A binder for this site on L-rhamnose mutarotase from Mediophyceae faces a mixed chemical problem. The surface is largely helical and crowded with charges of both signs, with only a little exposed hydrocarbon among them. Covering it means displacing water from charged groups, a cost that well-placed partners must repay. Every structure and outcome described here comes from computational prediction, with nothing measured.

Target sequence: MPRRFFLKATLRPEKEQAYIDEHDNIYPEVSKGLRSAGVINLHIWKEALQLFMLIEMEDDKDLSVFGEGSDYRKSSPRVVEWEDKMATEFHSGWTQIEEIHSSDNWK

Starting binder, a minibinder of 70 residues: NPKINYDEADIIRLIREAEDNEELREVVERAGDNAREALLAAIANPGLTLYERAAARFMLNLWDDYQAQQ

Predicted complex (target, then binder):
Amino acid sequence: MPRRFFLKATLRPEKEQAYIDEHDNIYPEVSKGLRSAGVINLHIWKEALQLFMLIEMEDDKDLSVFGEGSDYRKSSPRVVEWEDKMATEFHSGWTQIEEIHSSDNWK
Amino acid sequence: NPKINYDEADIIRLIREAEDNEELREVVERAGDNAREALLAAIANPGLTLYERAAARFMLNLWDDYQAQQ
Repeated sequence: MPRRFFLKATLRPEKEQAYIDEHDNIYPEVSKGLRSAGVINLHIWKEALQLFMLIEMEDDKDLSVFGEGSDYRKSSPRVVEWEDKMATEFHSGWTQIEEIHSSDNWK
Repeated sequence: NPKINYDEADIIRLIREAEDNEELREVVERAGDNAREALLAAIANPGLTLYERAAARFMLNLWDDYQAQQ
């Protein structure tokens, strides 16, 4: 059963279009690295400067697969560059938000 | 193969010369005991581009794996 994680971050002022443009041209090493790390689906929503991300992952994976020293970050220097650029130029760090209900639990 | 003691300037040059990720991995595999300190210096070097510092961090991660494997 796939796992899901919901996160939020804050965009830096005046970076809205640049952020969208970067993802429209996402580094191939990043998209390949995310798939290899177990990402099934990833969606980002924006309202003003607020970003919200939903990640669906393979059932034996969690967010640690993206962390320092991970196979993801060791897959390419372009992955490391991408993550540094996002964290320094575009937005705050991602903060996980608690899931309080899911229809998966319905009988 | 004999290990090579790279300083920070060597690391920077090798990052700039590499044509692909495999060349960076090969540098790490041949690197001697000073590599970690040189890589940390490159990561902290404000004169490098974002990519160059990221490449040094990528190499540091590989270095730590190789040391753990013995």

The binder's fourth helix initially runs along the target from Lys74 to Lys85, while Asn21 and Leu24 of its second helix meet the target's Pro77. All changes are in the binder. Each mutant is built on and compared with the baseline, the best design so far.

## Mutant 1: positions 51 and 58

Glutamate goes in place of Tyr51, which lies against the target's Pro77, Arg78 and Glu81, and methionine in place of Phe58, which covers Lys74, Ser76, Pro77 and Val80. The mutant is predicted to bind far worse, with no reliable placement on the target. Losing both rings probably removes much of the buried surface.

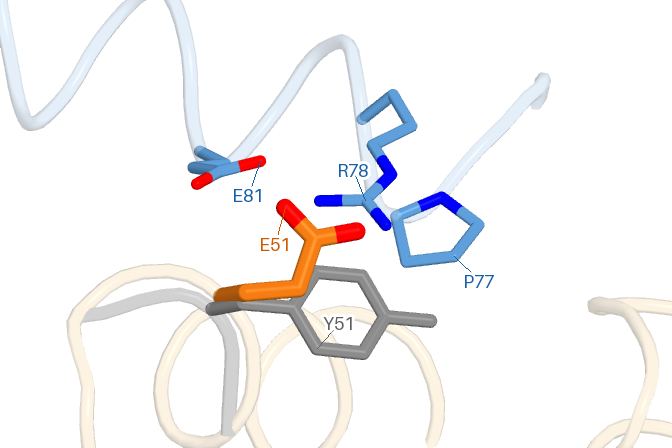
Glutamate in place of Tyr51, overlaid on the baseline pose near Pro77, Arg78 and Glu81, with the old side chain gray, the new one orange and the target's residues blue. The close-ups each come from a single predicted structure, whose polar contacts are dashed; the description keeps to bonds found in a majority of the models.

## Mutant 2: position 50

Arginine is put in place of Leu50, a fourth-helix residue resting on the target's Glu81 and Lys85. The modelled interface improves, and this becomes the baseline. Arg50 keeps those contacts, forms salt bridges with Asp84 and Glu89, and hydrogen-bonds to Thr88. Its long stem apparently does leucine's job while its positive tip reaches the acids beyond.

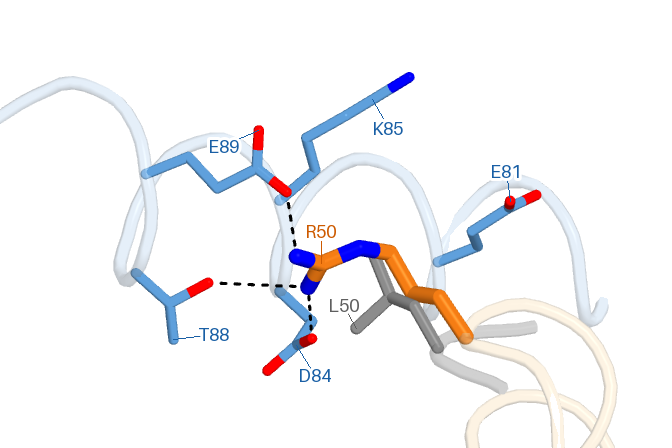
Arginine in place of Leu50, with the target's Glu81, Asp84, Lys85, Thr88 and Glu89.

## Mutant 3: positions 50 and 54

This mutant has glutamate in place of the salt-bridging Arg50 and valine in place of Ala54, which sits one turn along, against the target's Val80 and Glu81. By the model, it is much less likely to bind, and its position is uncertain. Charge repulsion is a plausible cause, though branched valine may also fit poorly.

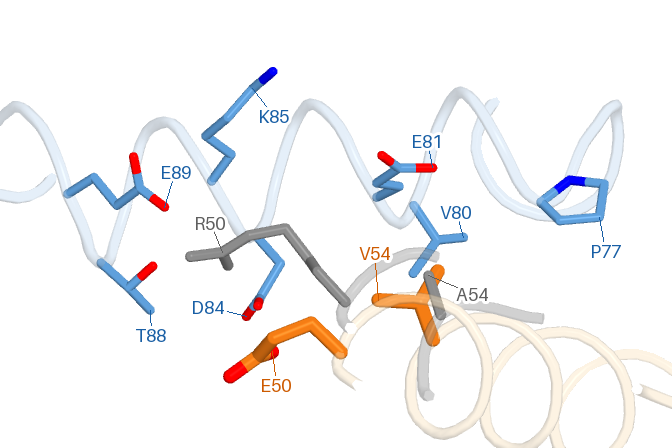
Glutamate at 50 and valine at 54, near the target's Val80, Glu81, Asp84 and Glu89.

## Mutant 4: positions 50 and 54

Tryptophan stands in place of Arg50, the partner of the target's Asp84 and Glu89, and methionine in place of Ala54, beside Val80. The modelled interface deteriorates sharply, leaving no dependable arrangement. Neither side chain can form salt bridges, and their bulk may hold the helices apart.

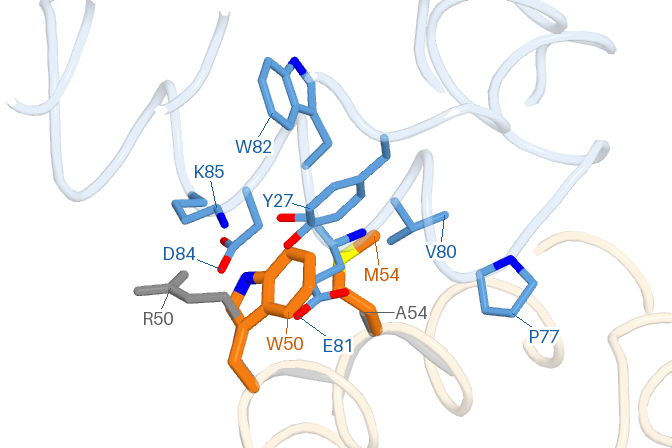
Tryptophan at 50 and methionine at 54, overlaid on the baseline pose near the target's Val80, Glu81, Asp84 and Lys85.

## Mutant 5: positions 55 and 62

The fourth helix receives glycine in place of Ala55, which grazes the target's Pro77, and isoleucine in place of Leu62, which lies on Lys74. Binding is predicted to be far worse, and no convincing complex emerges. Both replacements favor a helix less than the originals, so the binder's own structure may suffer.

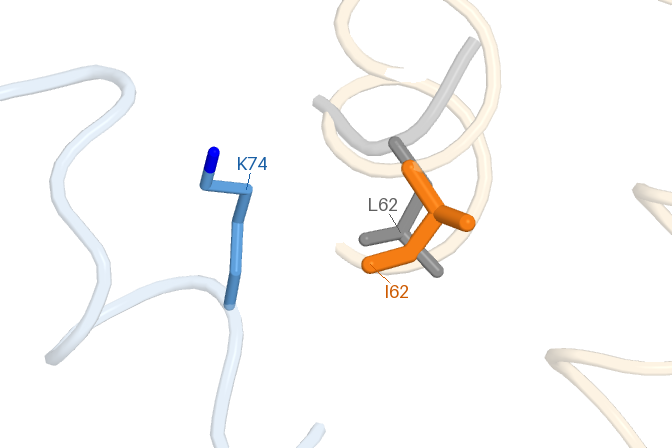
Isoleucine in place of Leu62, beside the target's Lys74.

## Mutant 6: positions 21 and 55

Here aspartate is in place of Asn21, which rests on the target's Pro77, and leucine in place of Ala55, at that ring's edge. The mutant is predicted to bind worse. Both new residues lie against Pro77, so lost contact is not the explanation; a charge or extra bulk there may be unwelcome.

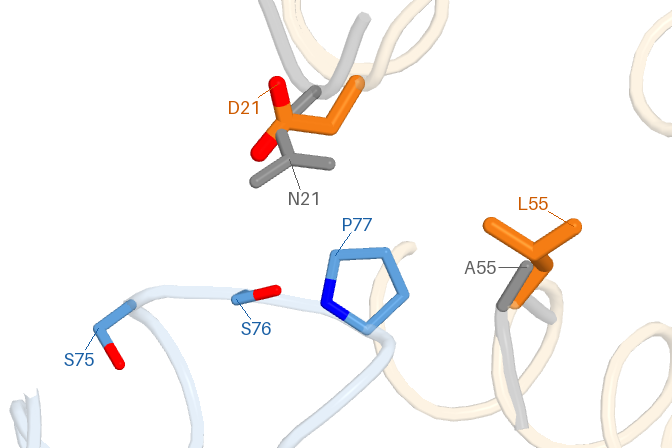
Aspartate at 21 and leucine at 55, with the target's Ser75, Ser76 and Pro77.

## Mutant 7: positions 24 and 51

Arginine goes in place of Leu24, now only brushing the target's Pro77, and valine in place of Tyr51, which spans Pro77, Arg78 and Glu81. The model makes binding far less likely and cannot place the binder with confidence. Valine probably lacks the ring's reach, although the arginine may share the blame.

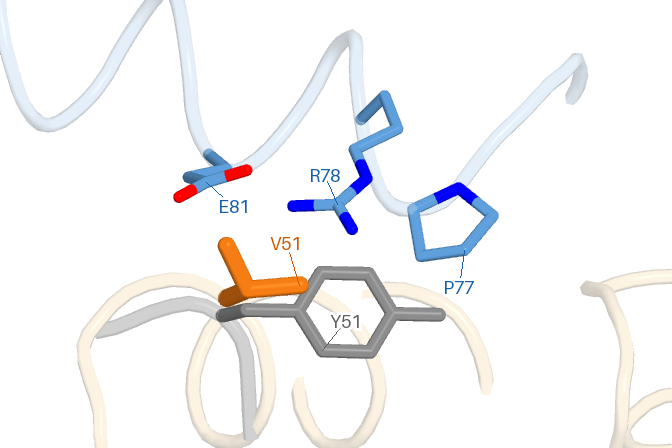
Valine in place of Tyr51, overlaid on the baseline pose near the target's Pro77, Arg78 and Glu81.

## Mutant 8: positions 51 and 61

The changes are tryptophan in place of Tyr51, over the target's Pro77, Arg78 and Glu81, and glutamine in place of Asn61, which just reaches Lys74. Predicted binding is about the same, so the baseline stays. Trp51 keeps tyrosine's partners, suggesting that either ring can serve. Gln61 lies against Lys74 and hydrogen-bonds to the Arg73 backbone, without net gain for the pair.

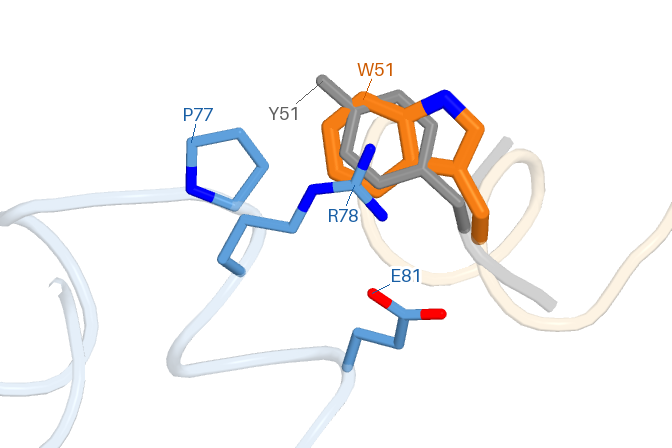
Tryptophan in place of Tyr51, with the target's Pro77, Arg78 and Glu81.

## Mutant 9: positions 50 and 51

Lysine is put in place of Arg50, which binds the target's Asp84, Thr88 and Glu89 in the model, and glutamate in place of Tyr51, next to Glu81. The modelled interface deteriorates badly, with no trustworthy pose. Keeping the positive charge is not enough here, but lysine cannot be judged separately from the lost ring.

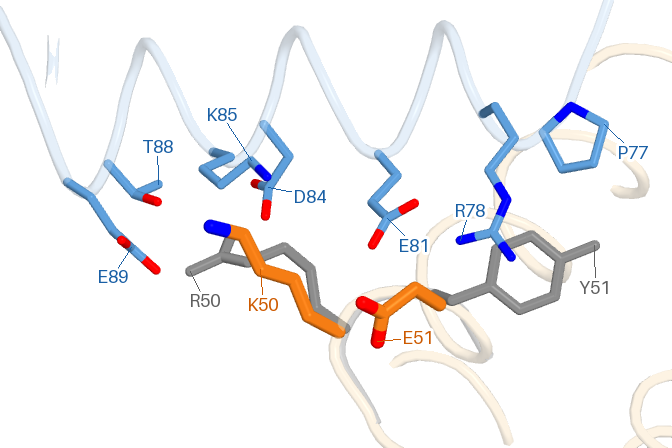
Lysine at 50 and glutamate at 51, overlaid on the baseline pose near the target's Pro77, Glu81, Asp84 and Glu89.

## Mutant 10: positions 21 and 58

This mutant carries glycine in place of Asn21, a neighbor of the target's Pro77, and tryptophan in place of Phe58, now touching Lys74, Ser76 and Pro77. It is predicted to bind better, and both changes are carried forward. Trp58 keeps those contacts, reaches Val80 and hydrogen-bonds to the Lys74 backbone, while Gly21 hardly meets Pro77. The binder's Arg57 and Leu62 lose their contacts with Val80 and Lys74, respectively. The larger ring with its NH donor is the likelier source of the gain, though glycine may contribute.

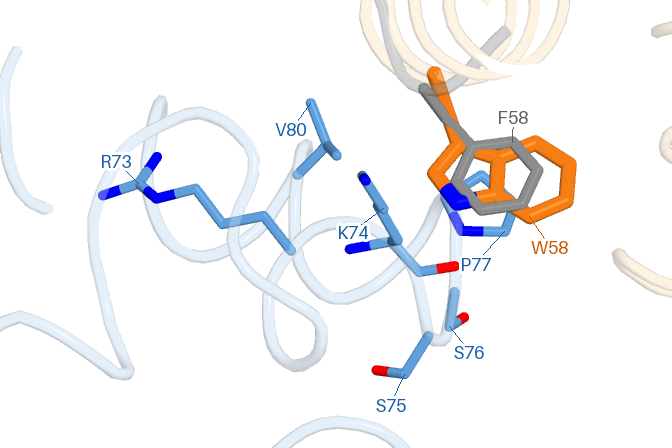
Tryptophan in place of Phe58, with the target's Lys74, Ser76, Pro77 and Val80.

## Mutant 11: position 58

The only change is lysine in place of Trp58, which covers the target's Lys74, Ser76, Pro77 and Val80. By the model, binding becomes much less likely, and no orientation is well supported. A thin, charged chain presumably cannot replace a broad ring, especially near the target's own lysine.

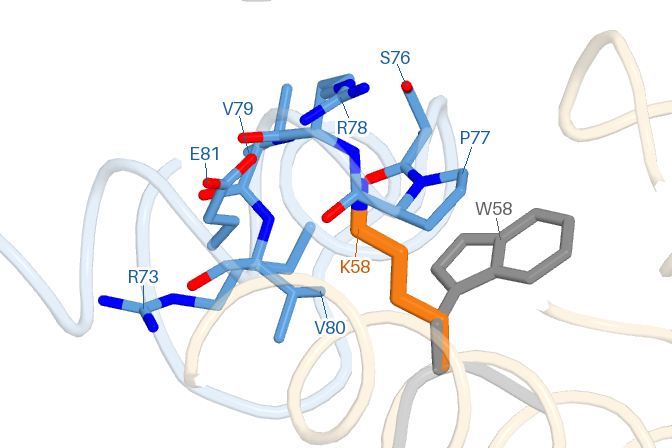
Lysine in place of Trp58, overlaid on the baseline pose near the target's Arg73, Ser76, Pro77 and Val80.

## Mutant 12: positions 30 and 55

Glutamine goes in place of Arg30, a second-helix residue without lasting target contact, and leucine in place of Ala55, which skims the target's Pro77. Predicted binding is far worse. Gln30 stays clear of the target, Leu55 meets Pro77, and the binder's Arg57 and Leu62 regain their contacts. These contacts do not explain the decline, though leucine at 55 has now accompanied two setbacks.

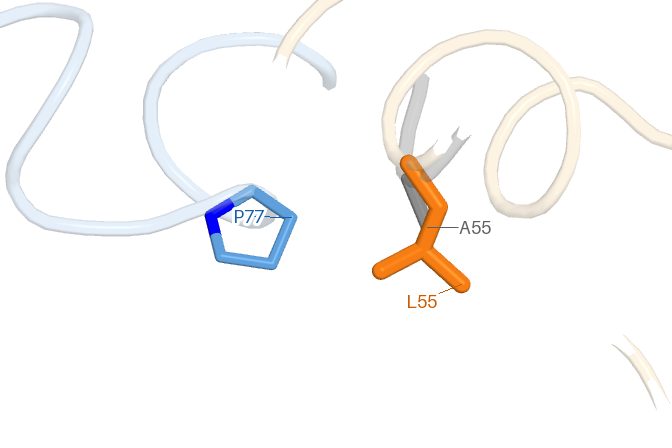
Leucine in place of Ala55, beside the target's Pro77.

## Mutant 13: position 54

Phenylalanine is placed where Ala54 meets the target's Val80 and Glu81. The modelled interface deteriorates greatly. Phe54 adds contact with Asp84, but Arg50 leaves Glu81, and Trp58 leaves Val80 and shifts its backbone hydrogen bond from Lys74 to Arg73. Despite new contacts from the binder's Arg25 and Ala55, the ring seems to wedge the main side chains out of position.

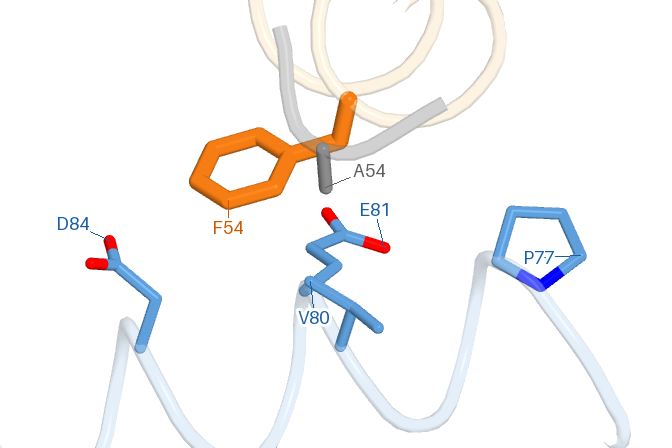
Phenylalanine in place of Ala54, with the target's Pro77, Val80, Glu81 and Asp84.

## Mutant 14: position 50

Glutamate is tested alone in place of Arg50, which pairs with the target's Asp84 and Glu89. The mutant is predicted to bind far worse. Glu50 lies near the like charges of Glu81 and Glu89, and a salt bridge from the binder's Arg57 to Asp84 does not compensate. This isolated change supports a preference for positive charge here.

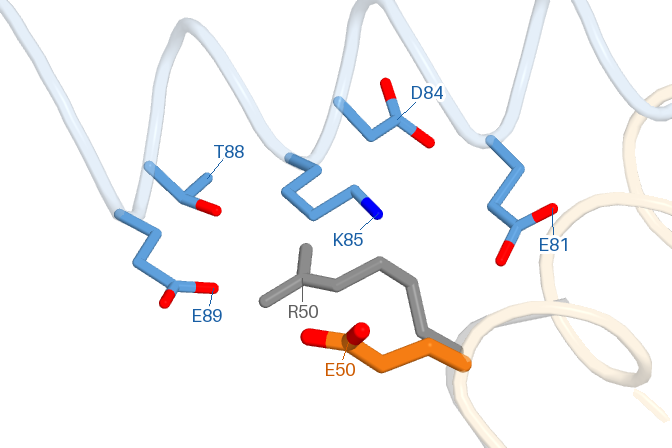
Glutamate in place of Arg50, with the target's Glu81, Asp84 and Glu89.

## Mutant 15: positions 58 and 65

Serine stands in place of Trp58, over the target's Pro77 and its neighbors, and tyrosine in place of Asp65, which forms a salt bridge with Lys74. The model finds binding far less likely and offers no credible complex. Removing both the ring and the charge pair probably leaves this end of the helix unanchored.

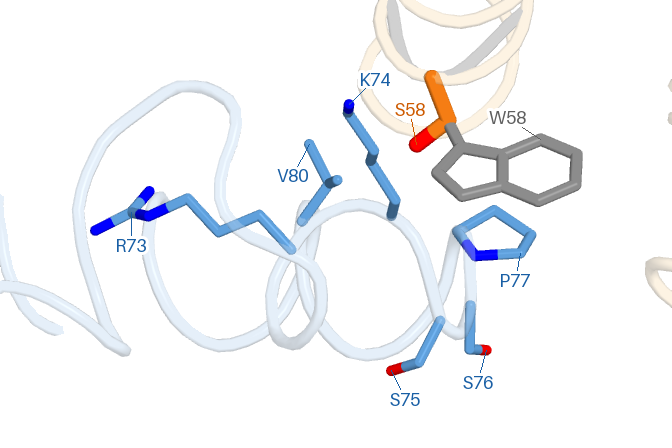
Serine in place of Trp58, overlaid on the baseline pose near the target's Lys74, Ser76, Pro77 and Val80.

## Mutant 16: positions 23 and 61

Aspartate goes in place of Glu23 in the second helix, and glutamate in place of Asn61 in the fourth; neither original touches the target consistently. The modelled interface improves, and both changes join the baseline. Asp23 makes no lasting contact, while Glu61 settles against the target's Lys74. Charge attraction may help, although no salt bridge appears and the two changes are not separated.

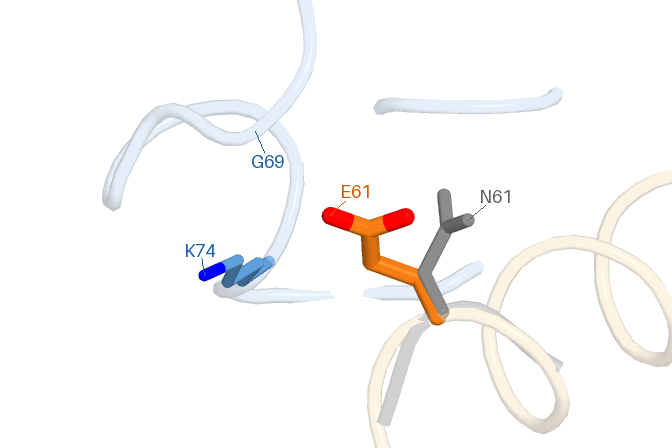
Glutamate in place of Asn61, with the target's Gly69 and Lys74.

## Mutant 17: positions 50 and 51

This mutant has aspartate in place of Arg50, among the target's acids, and lysine in place of Tyr51, against Pro77, Arg78 and Glu81. It is predicted to bind much worse, and its placement is unresolved. An acid facing acids and the missing ring could each be responsible.

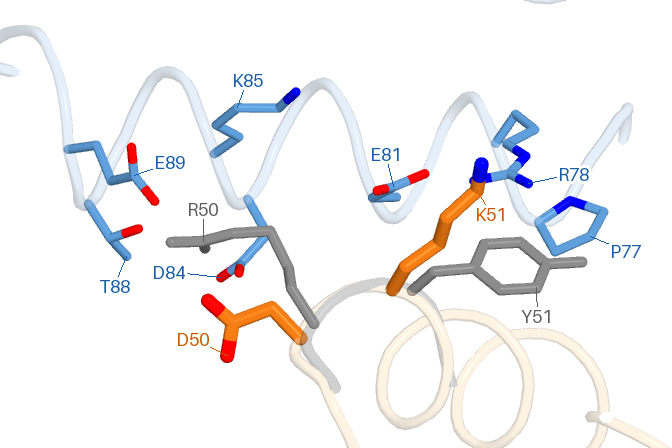
Aspartate at 50 and lysine at 51, overlaid on the baseline pose near the target's Arg78, Glu81, Asp84 and Glu89.

## Mutant 18: positions 55 and 61

Tyrosine is put in place of Ala55, at the fringe of the target's Pro77, and tryptophan in place of Glu61, on Lys74. The modelled interface deteriorates severely. Tyr55 meets Pro77, and Trp61 spreads across Glu68, Gly69, Arg73, Lys74 and Val80. The binder's Asp20 gains a salt bridge with Arg78, while Arg50 packs less closely with Glu89. The added bulk may shift the helix, so that wider contact brings a poorer fit.

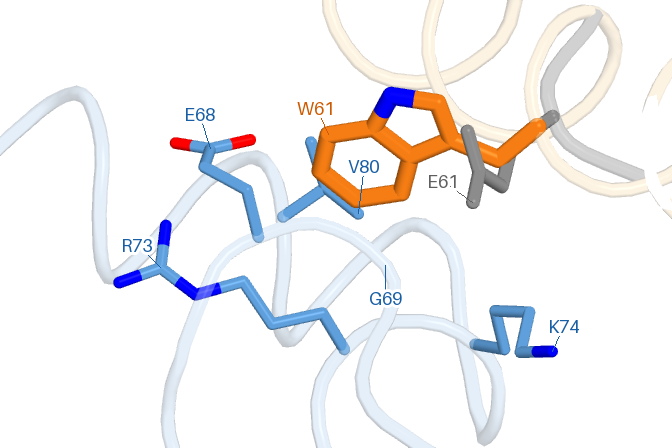
Tryptophan in place of Glu61, with the target's Glu68, Gly69, Arg73, Lys74 and Val80.

## Mutant 19: positions 24 and 54

Alanine goes in place of Leu24, in slight contact with the target's Pro77, and serine in place of Ala54, against Val80 and Glu81. By the model, the mutant is less likely to bind. Ala24 loses touch with the target, Ser54 keeps alanine's partners, and the binder's Arg57 returns to Val80. A hydroxyl may be costly beside valine, or the smaller residue at 24 may loosen the binder's packing.

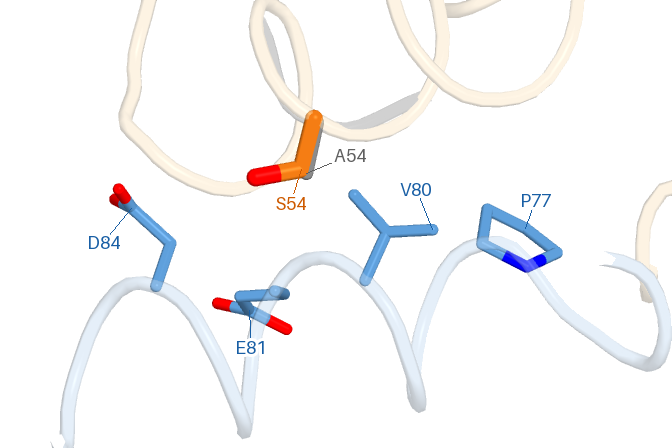
Serine in place of Ala54, with the target's Pro77, Val80, Glu81 and Asp84.

## What the target asks of a binder

The best design overall is mutant 16, which differs from the start at Gly21, Asp23, Arg50, Trp58 and Glu61. It is predicted to bind far better than the starting binder, with a confidently modelled interface.

Final sequence: NPKINYDEADIIRLIREAEDGEDLREVVERAGDNAREALLAAIANPGLTRYERAAARWMLELWDDYQAQQ

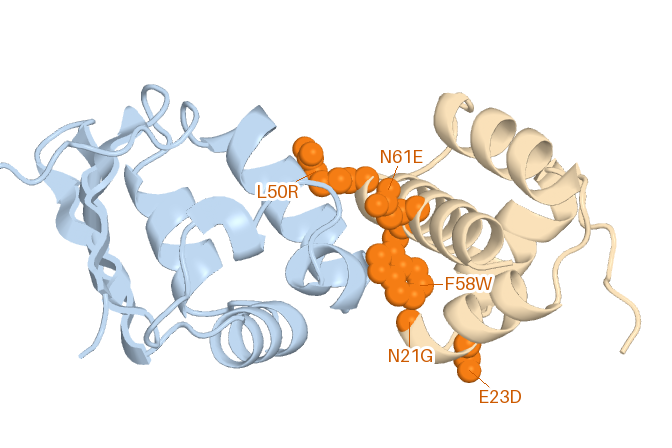
The final complex, with the target pale blue, the binder pale orange and the side chains that differ from the start as orange spheres.

The predictions favor a helix with opposite charges at the ends of its contact face and aromatic rings between them. Binder position 50 does best with arginine, facing the target's Asp84, Thr88 and Glu89. At the other end, Glu61, Leu62 and Asp65 gather around the target's Lys74, with Asp65 supplying the salt bridge. Position 51 suits tyrosine, or apparently tryptophan, across Pro77, Arg78 and Glu81. Position 58 suits tryptophan, which covers Pro77 and Val80 and hydrogen-bonds to the Lys74 backbone. Alanine is favored at 54 and 55, although the evidence at 55 comes only from paired changes.

The predictions argue against an acid at 50, against giving up the ring at 51 or 58, and against bulk at 54 or 55, even when it adds contacts.